Designing an antibody against a Bacteroidales DUF3791 protein

How can an antibody cover greasy side chains without stranding the charged ones beside them? That is the problem posed by this mostly helical site on a DUF3791 domain-containing protein from Bacteroidales. Nothing here has been tested at the bench: the structures and all effects on binding come from computation.

Target sequence: MSKETLNIIEYTIALVNEFAKRYGLSEEDSFQYIDKYNGMELINQCYEIMHTLSFSDSVEGMASYCRRNGGAL

Starting antibody Fv: VH: EVQLVESGGGLVQPGGSLRLSCAASGFSIDDYIIHWVRQAPGKGLEWVAGIHPDEGSTYYADSVKGRFTISADTSKNTAYLQMNSLRAEDTAVYYCARPAVTERDRQGYWGQGTLVTVSS VL: DIQMTQSPSSLSASVGDRVTITCRASQDIVVLLAWYQQKPGKAPKLLISWGDILASGVPSRFSGSGSGTDFTLTISSLQPEDFATYYCQQLSNFPFTFGQGTKVEIK

The two are predicted to dock like this:
Amino acid sequence: MSKETLNIIEYTIALVNEFAKRYGLSEEDSFQYIDKYNGMELINQCYEIMHTLSFSDSVEGMASYCRRNGGAL
Amino acid sequence: EVQLVESGGGLVQPGGSLRLSCAASGFSIDDYIIHWVRQAPGKGLEWVAGIHPDEGSTYYADSVKGRFTISADTSKNTAYLQMNSLRAEDTAVYYCARPAVTERDRQGYWGQGTLVTVSS
Amino acid sequence: DIQMTQSPSSLSASVGDRVTITCRASQDIVVLLAWYQQKPGKAPKLLISWGDILASGVPSRFSGSGSGTDFTLTISSLQPEDFATYYCQQLSNFPFTFGQGTKVEIK
Repeated sequence: MSKETLNIIEYTIALVNEFAKRYGLSEEDSFQYIDKYNGMELINQCYEIMHTLSFSDSVEGMASYCRRNGGAL
Repeated sequence: EVQLVESGGGLVQPGGSLRLSCAASGFSIDDYIIHWVRQAPGKGLEWVAGIHPDEGSTYYADSVKGRFTISADTSKNTAYLQMNSLRAEDTAVYYCARPAVTERDRQGYWGQGTLVTVSS
Repeated sequence: DIQMTQSPSSLSASVGDRVTITCRASQDIVVLLAWYQQKPGKAPKLLISWGDILASGVPSRFSGSGSGTDFTLTISSLQPEDFATYYCQQLSNFPFTFGQGTKVEIK
């Protein structure tokens, strides 16, 4: 596993947890929601800019992306 | 209040050098990518260079690679653009900017710009 | 490098018109697109981030849409203060390239 892949995984875990806090979800429910609405693709394609943002900004971007893909949050 | 102030522009002959400064206040440049964007007279915006001061990563447009060097002094909360081997096509207003995605303000921060004129 | 192509290069419209400006990326940028407004002699001002998130203080007549490669900025009812040049910028990969700009003139 490359260092880059490990960094993306660590970022993803942190973002999922911050999303859970923002929306009052369990960590499992946060992951399932983000995954259902294609949010893992956002992270995988856009990591380079996303990891440079505050988690608050990244959570807002993720929530917006999930809503345009059908999410209710 | 977040503010970016560019300085160091002026008139220079082709082949000359200038160093631009971007002094930041109201936030730590450690926390953000700082960009330089330029605009030639009557033309569009061109991204020039970026730095992530905490990571030390630097990035350049092909048009300036090898001639320009972006750097940061986090103790002075200031980014710099060292411009060497200047050409007439480098004539532009140079803006420094912080990425446009901060949650609270969502306005993206740009300096006022500093004019660089490269002319014989 | 990701090239950004804006359309049209310029347009003239009347106060109250619906105006649309498009931006096409040469590669998939998901939603990492920003829109800026620039008035003569001023620095650019952020209008939209993440393809569709309205920046603070920007009137609700501005909206963004799109994902992947095709993005649109819409002004639902053009106002006199909207006379400006508009730029898109991708933030997916370095270098963070801009479109060539769209000049909006009020008839």

Numbering is sequential along each chain and follows no antibody scheme. Binder residues are labelled heavy-chain or light-chain. Each variant is compared with the parent, the best design so far.

At the start, the heavy-chain loops meet the target around H51, T52 and L53. Light-chain V30, L32 and F96 cover a patch around the target's C46 and I49, light-chain W50 lies against its L53 and G61, and light-chain D52 pairs with its S64 and R68.

1. What does heavy-chain I33L do in CDR-H1? Result: predicted affinity rises, and the mutation is kept. Isoleucine packs against the target's T52, whereas leucine only grazes T52 and I49. Heavy-chain V101 and T102 newly reach the target's D57 and E60, so the benefit may come from how CDR-H3 settles.

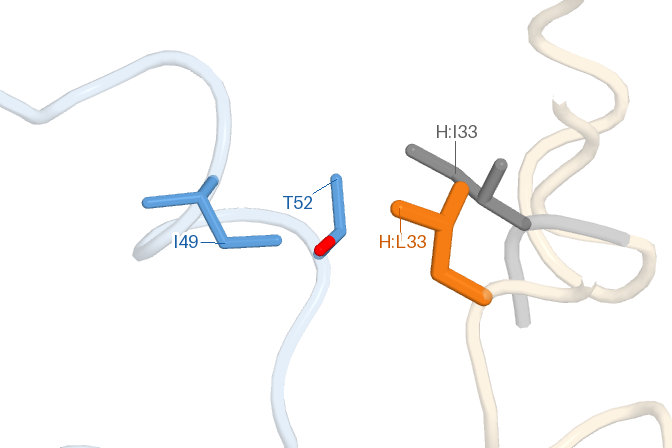
Heavy-chain I33L near target I49 and T52, with the old side chain gray, the new one orange and the target's residues blue. These views use one predicted model apiece and draw its polar contacts as dashes; a bond that most other predictions lack is treated as absent in the text.

2. What follows from heavy-chain D31E and T102I with light-chain L32D and D52N? Result: the variant scores below the parent and is dropped. No reliable pose emerges, so any explanation is inference. Light-chain L32D puts a charge where leucine covers the target's C46 and I49, and light-chain D52N removes the charge that pairs with its R68. Either could be costly.

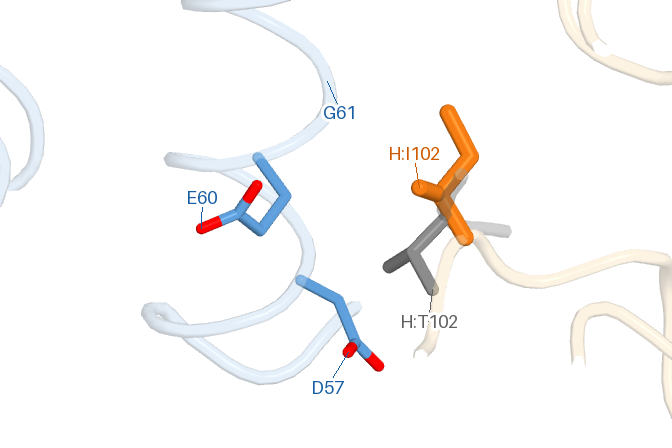
Heavy-chain T102I, overlaid on the parent's pose, near target D57, E60 and G61.

3. How does heavy-chain H52F fare with light-chain V30I and V31I? Result: predicted affinity holds about level, and the parent stays. The phenylalanine rests on the target's T52 as histidine does. Light-chain I30 extends to the target's E41, while light-chain I31 keeps valine's partners, Y65 and R68. CDR-H3 loses its packing on the target's D57 and E60, perhaps offsetting any gain.

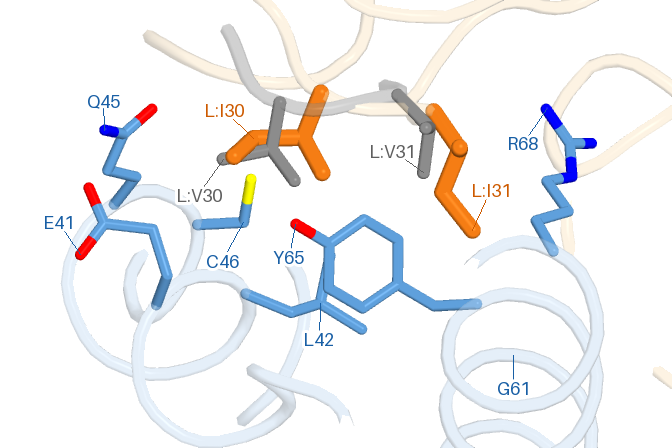
Light-chain V30I and V31I beside target E41, L42, Q45, C46, Y65 and R68.

4. What about light-chain V31R, D52E and S92W? Result: predicted affinity falls sharply, and the variant is discarded. Its pose is too uncertain to read. The new arginine would sit by the target's R68, inviting repulsion. Glutamate keeps aspartate's charge but may be too long for the same salt bridge, and tryptophan adds bulk near the target's C46. None is tested alone.

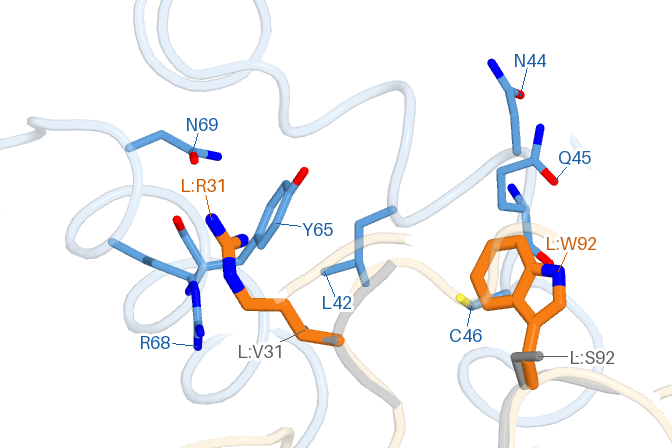
Light-chain S92W and V31R, overlaid on the parent's pose, near target Q45, C46, Y65 and R68.

5. What happens with heavy-chain Q107G in CDR-H3? Result: this variant scores above the parent and replaces it. Neither residue makes lasting contact with the target. Elsewhere, light-chain W50 gains packing on the target's L53 and heavy-chain T102 loses it on E60. Glycine may let the loop adjust, but the contacts do not explain the gain.

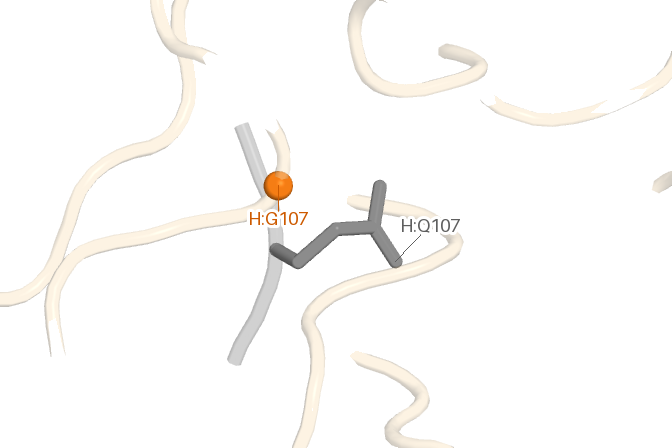
Heavy-chain Q107G, with no target residue close enough to show.

6. What is the effect of light-chain S92Y in CDR-L3? Result: predicted affinity rises, and tyrosine is carried forward. Serine has no consistent partner, while the ring reaches the target's C46. Covering more of this nonpolar patch is the likely benefit.

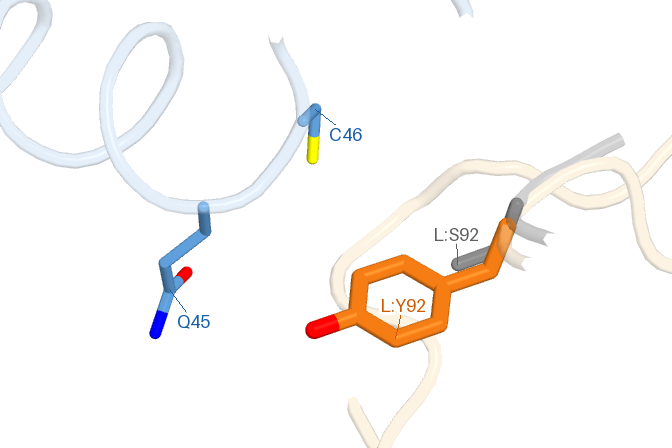
Light-chain S92Y beside target Q45 and C46.

7. How do heavy-chain H52Y and T102N combine with light-chain G51I and L91N? Result: together they score above the parent, and all are kept. The tyrosine retains histidine's packing on the target's T52, adds packing on H51 and hydrogen-bonds to the H51 backbone, which phenylalanine's side chain cannot do. Heavy-chain position 102 shifts from the target's E60 to D57. Both light-chain positions remain marginal contacts, and light-chain V31 and G66 lose their hold on the target's R68. Tyrosine is a plausible contributor, but its share is unknown.

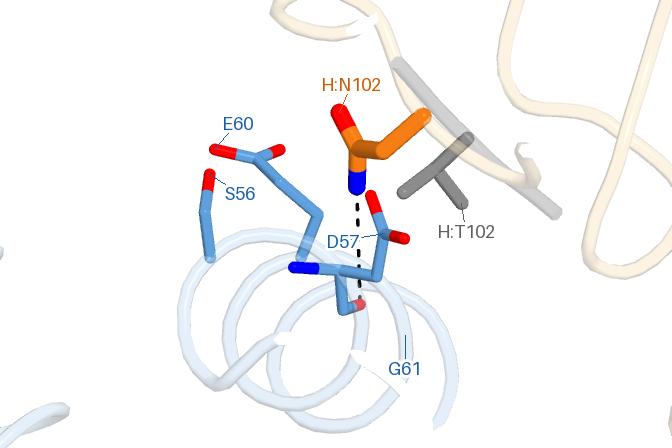
Heavy-chain T102N near target S56, D57, E60 and G61.

8. What comes of heavy-chain L33Y and D105E with light-chain I51V and D52L? Result: the variant scores far below the parent, which stays. No dependable pose is found. Leucine can form neither the hydrogen bond to the target's S64 nor the salt bridge to R68 that light-chain D52 supplies. Crowding by the tyrosine near the target's T52 is another possibility.

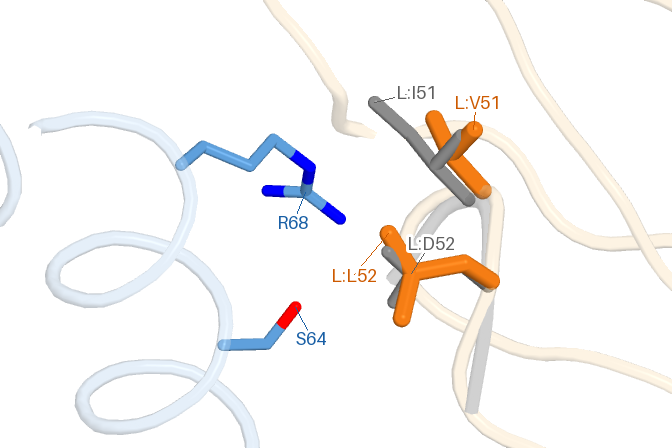
Light-chain D52L and I51V, overlaid on the parent's pose, near target S64 and R68.

9. What does heavy-chain I29V do alongside light-chain N91F? Result: predicted affinity rises, making this the new parent. Heavy-chain position 29, in CDR-H1, has no stable target contact either way. In CDR-L3, asparagine brushes the target's I49, and phenylalanine brushes both I49 and L53. A nonpolar ring should suit those neighbours, though the contacts are light and the mutations are not separated.

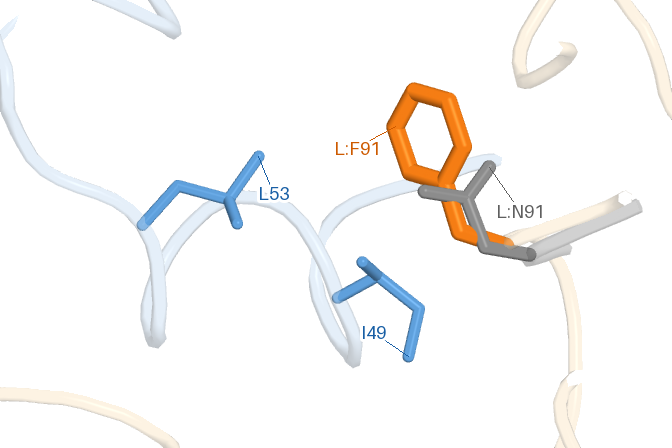
Light-chain N91F near target I49 and L53.

10. What about light-chain F94P in CDR-L3? Result: predicted affinity falls, so phenylalanine stays. Its ring lies against the target's I49, and proline gives up that contact. A new hydrogen bond from heavy-chain N102 to the target's E60 apparently cannot compensate. Proline may also constrain the loop.

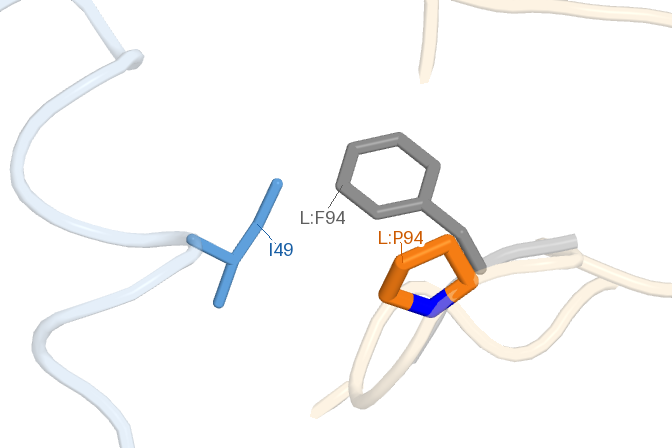
Light-chain F94P near target I49.

11. How does heavy-chain N102I fare with light-chain V31I and I51G? Result: the set scores above the parent and is adopted. Heavy-chain I102 preserves the backbone hydrogen bond to the target's D57 and the packing on E60. Light-chain I31 still meets the target's Y65 and R68, and light-chain position 51 still skims R68. The differences lie nearby: light-chain W50 trades the target's L42 for L53 and hydrogen-bonds to the D57 backbone, light-chain V30 gains Y65, and heavy-chain E103 no longer sits near the like-charged E60. These shifts may explain the gain, without singling out a mutation.

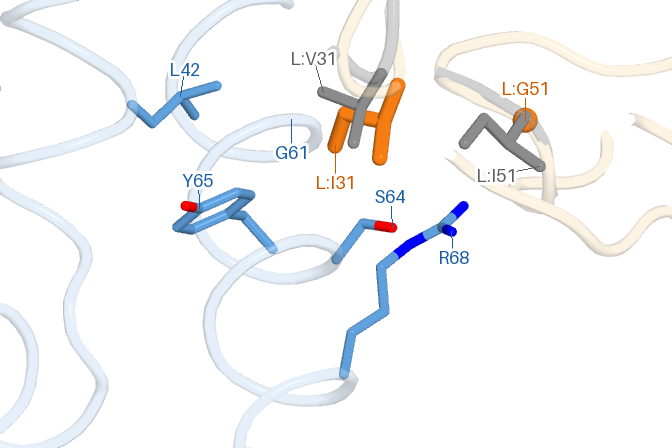
Light-chain V31I and I51G near target S64, Y65 and R68.

12. What follows from heavy-chain Y52L with light-chain I31L and L32N? Result: predicted affinity falls steeply, and the parent stands. Heavy-chain L52 keeps the target's T52 but loses tyrosine's packing and hydrogen bond at H51. Polar light-chain N32 hardly reaches the target's C46 and I49, which leucine covers. Both losses look more suspect than light-chain L31, which keeps the target's Y65 and R68 and adds S64, although it cannot be cleared.

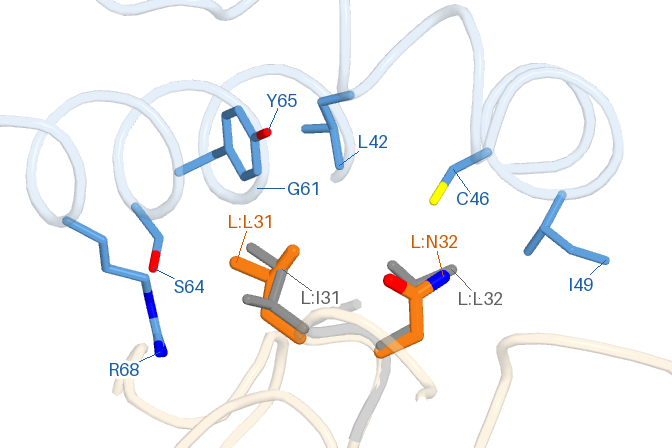
Light-chain I31L and L32N near target C46, I49, S64, Y65 and R68.

13. What does the reversal heavy-chain L33I do in this parent? Result: predicted affinity is essentially unchanged, and leucine stays. Isoleucine restores packing on the target's T52, but heavy-chain Y52 loses its hydrogen bond to the H51 backbone. The two may cancel, which suggests that leucine's earlier advantage depends on its surroundings.

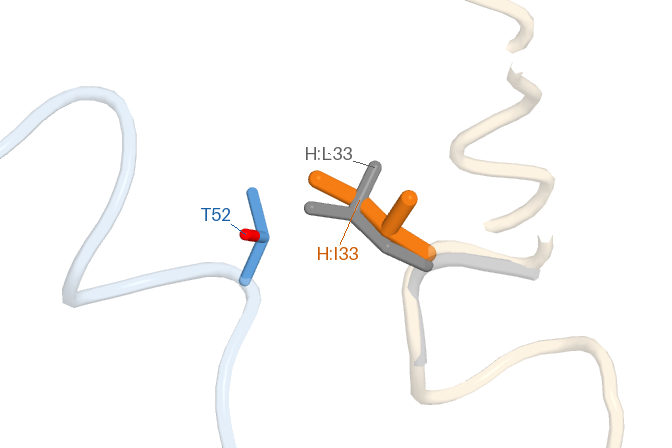
Heavy-chain L33I beside target T52.

14. How does heavy-chain R104S combine with light-chain D52W, Y92N and F94M? Result: the variant lands far below the parent and is set aside. The tryptophan leans on the target's R68 but loses aspartate's salt bridge and its hydrogen bond to S64. The asparagine and methionine only skim the target's C46 and I49 patch, where the rings pack. Heavy-chain position 104 stays out of regular contact, so the light-chain losses are the likelier causes.

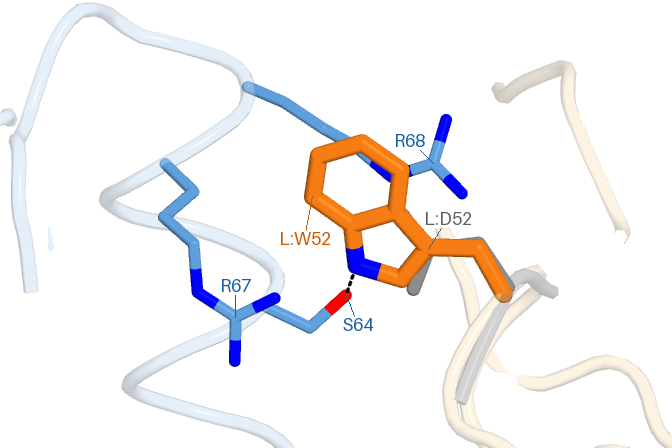
Light-chain D52W near target S64, R67 and R68.

15. What happens with heavy-chain D31E and light-chain I31L and F91I? Result: predicted affinity falls a long way, and none is kept. Heavy-chain position 31 still grazes the target's T52, and light-chain position 31 still packs on Y65 and R68. Light-chain I91 loses the ring's faint touch on the target's L53, and light-chain W50 loses packing on D57. These small changes do not readily explain so large a drop.

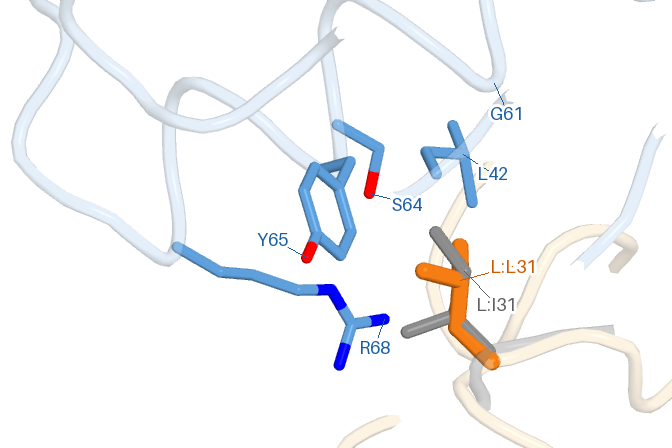
Light-chain I31L near target S64, Y65 and R68.

16. What is the effect of light-chain F91M alone? Result: it scores far below the parent, so phenylalanine remains. Methionine still brushes the target's I49 but no longer L53. Since the ring's contacts are so light, it may matter by supporting neighbouring binder residues. That would also fit the drop with isoleucine here, although earlier parents manage with leucine or asparagine.

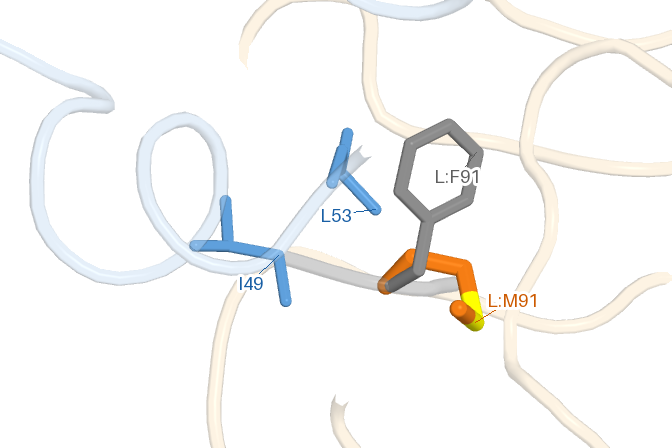
Light-chain F91M near target I49 and L53.

17. What comes of heavy-chain Y32R with light-chain D52S and I53A? Result: predicted affinity falls, and the parent is retained. Tyrosine covers the target's L53 and S54, whereas arginine merely grazes T52. Serine gives up aspartate's bonds to the target's S64 and R68, and alanine is too short to match isoleucine's packing on E60 and S64. Any of these losses could contribute.

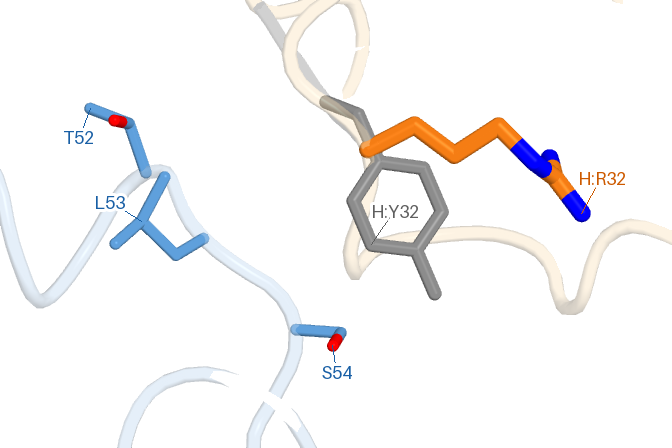
Heavy-chain Y32R near target T52, L53 and S54.

The best design overall is variant 11, which scores far above the start and has a confidently predicted interface. It carries heavy-chain I29V, I33L, H52Y, T102I and Q107G, and light-chain V31I, L91F and S92Y.

Final design: VH: EVQLVESGGGLVQPGGSLRLSCAASGFSVDDYLIHWVRQAPGKGLEWVAGIYPDEGSTYYADSVKGRFTISADTSKNTAYLQMNSLRAEDTAVYYCARPAVIERDRGGYWGQGTLVTVSS VL: DIQMTQSPSSLSASVGDRVTITCRASQDIVILLAWYQQKPGKAPKLLISWGDILASGVPSRFSGSGSGTDFTLTISSLQPEDFATYYCQQFYNFPFTFGQGTKVEIK

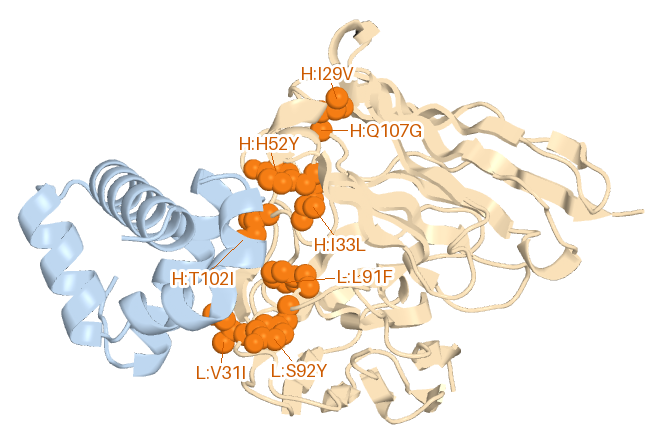
The final complex, with the target pale blue, the binder pale orange and side chains that differ from the start as orange spheres.

What does this target want? The predictions favor nonpolar cover over its C46 and I49, supplied by light-chain V30, L32, Y92, F94 and F96, with F91 alongside. Single mutations support the rings at light-chain positions 91, 92 and 94 most directly. Near the target's Y65 and R68, the predictions favor valine or isoleucine at light-chain position 31 and a short acid, light-chain D52, to pair with R68 and S64. Every variant replacing that aspartate scores lower, though always with other mutations present.

Elsewhere, the favored design sets heavy-chain Y52 and E55 against the target's H51, and heavy-chain Y32 over L53 and S54. Light-chain W50 and I53 and heavy-chain V101 and I102 cover the stretch from the target's D57 to S64, combining packing with backbone hydrogen bonds. The predictions argue against losing the CDR-L3 rings and, less directly, against a polar or charged residue at light-chain position 32 or a positive charge beside the target's R68.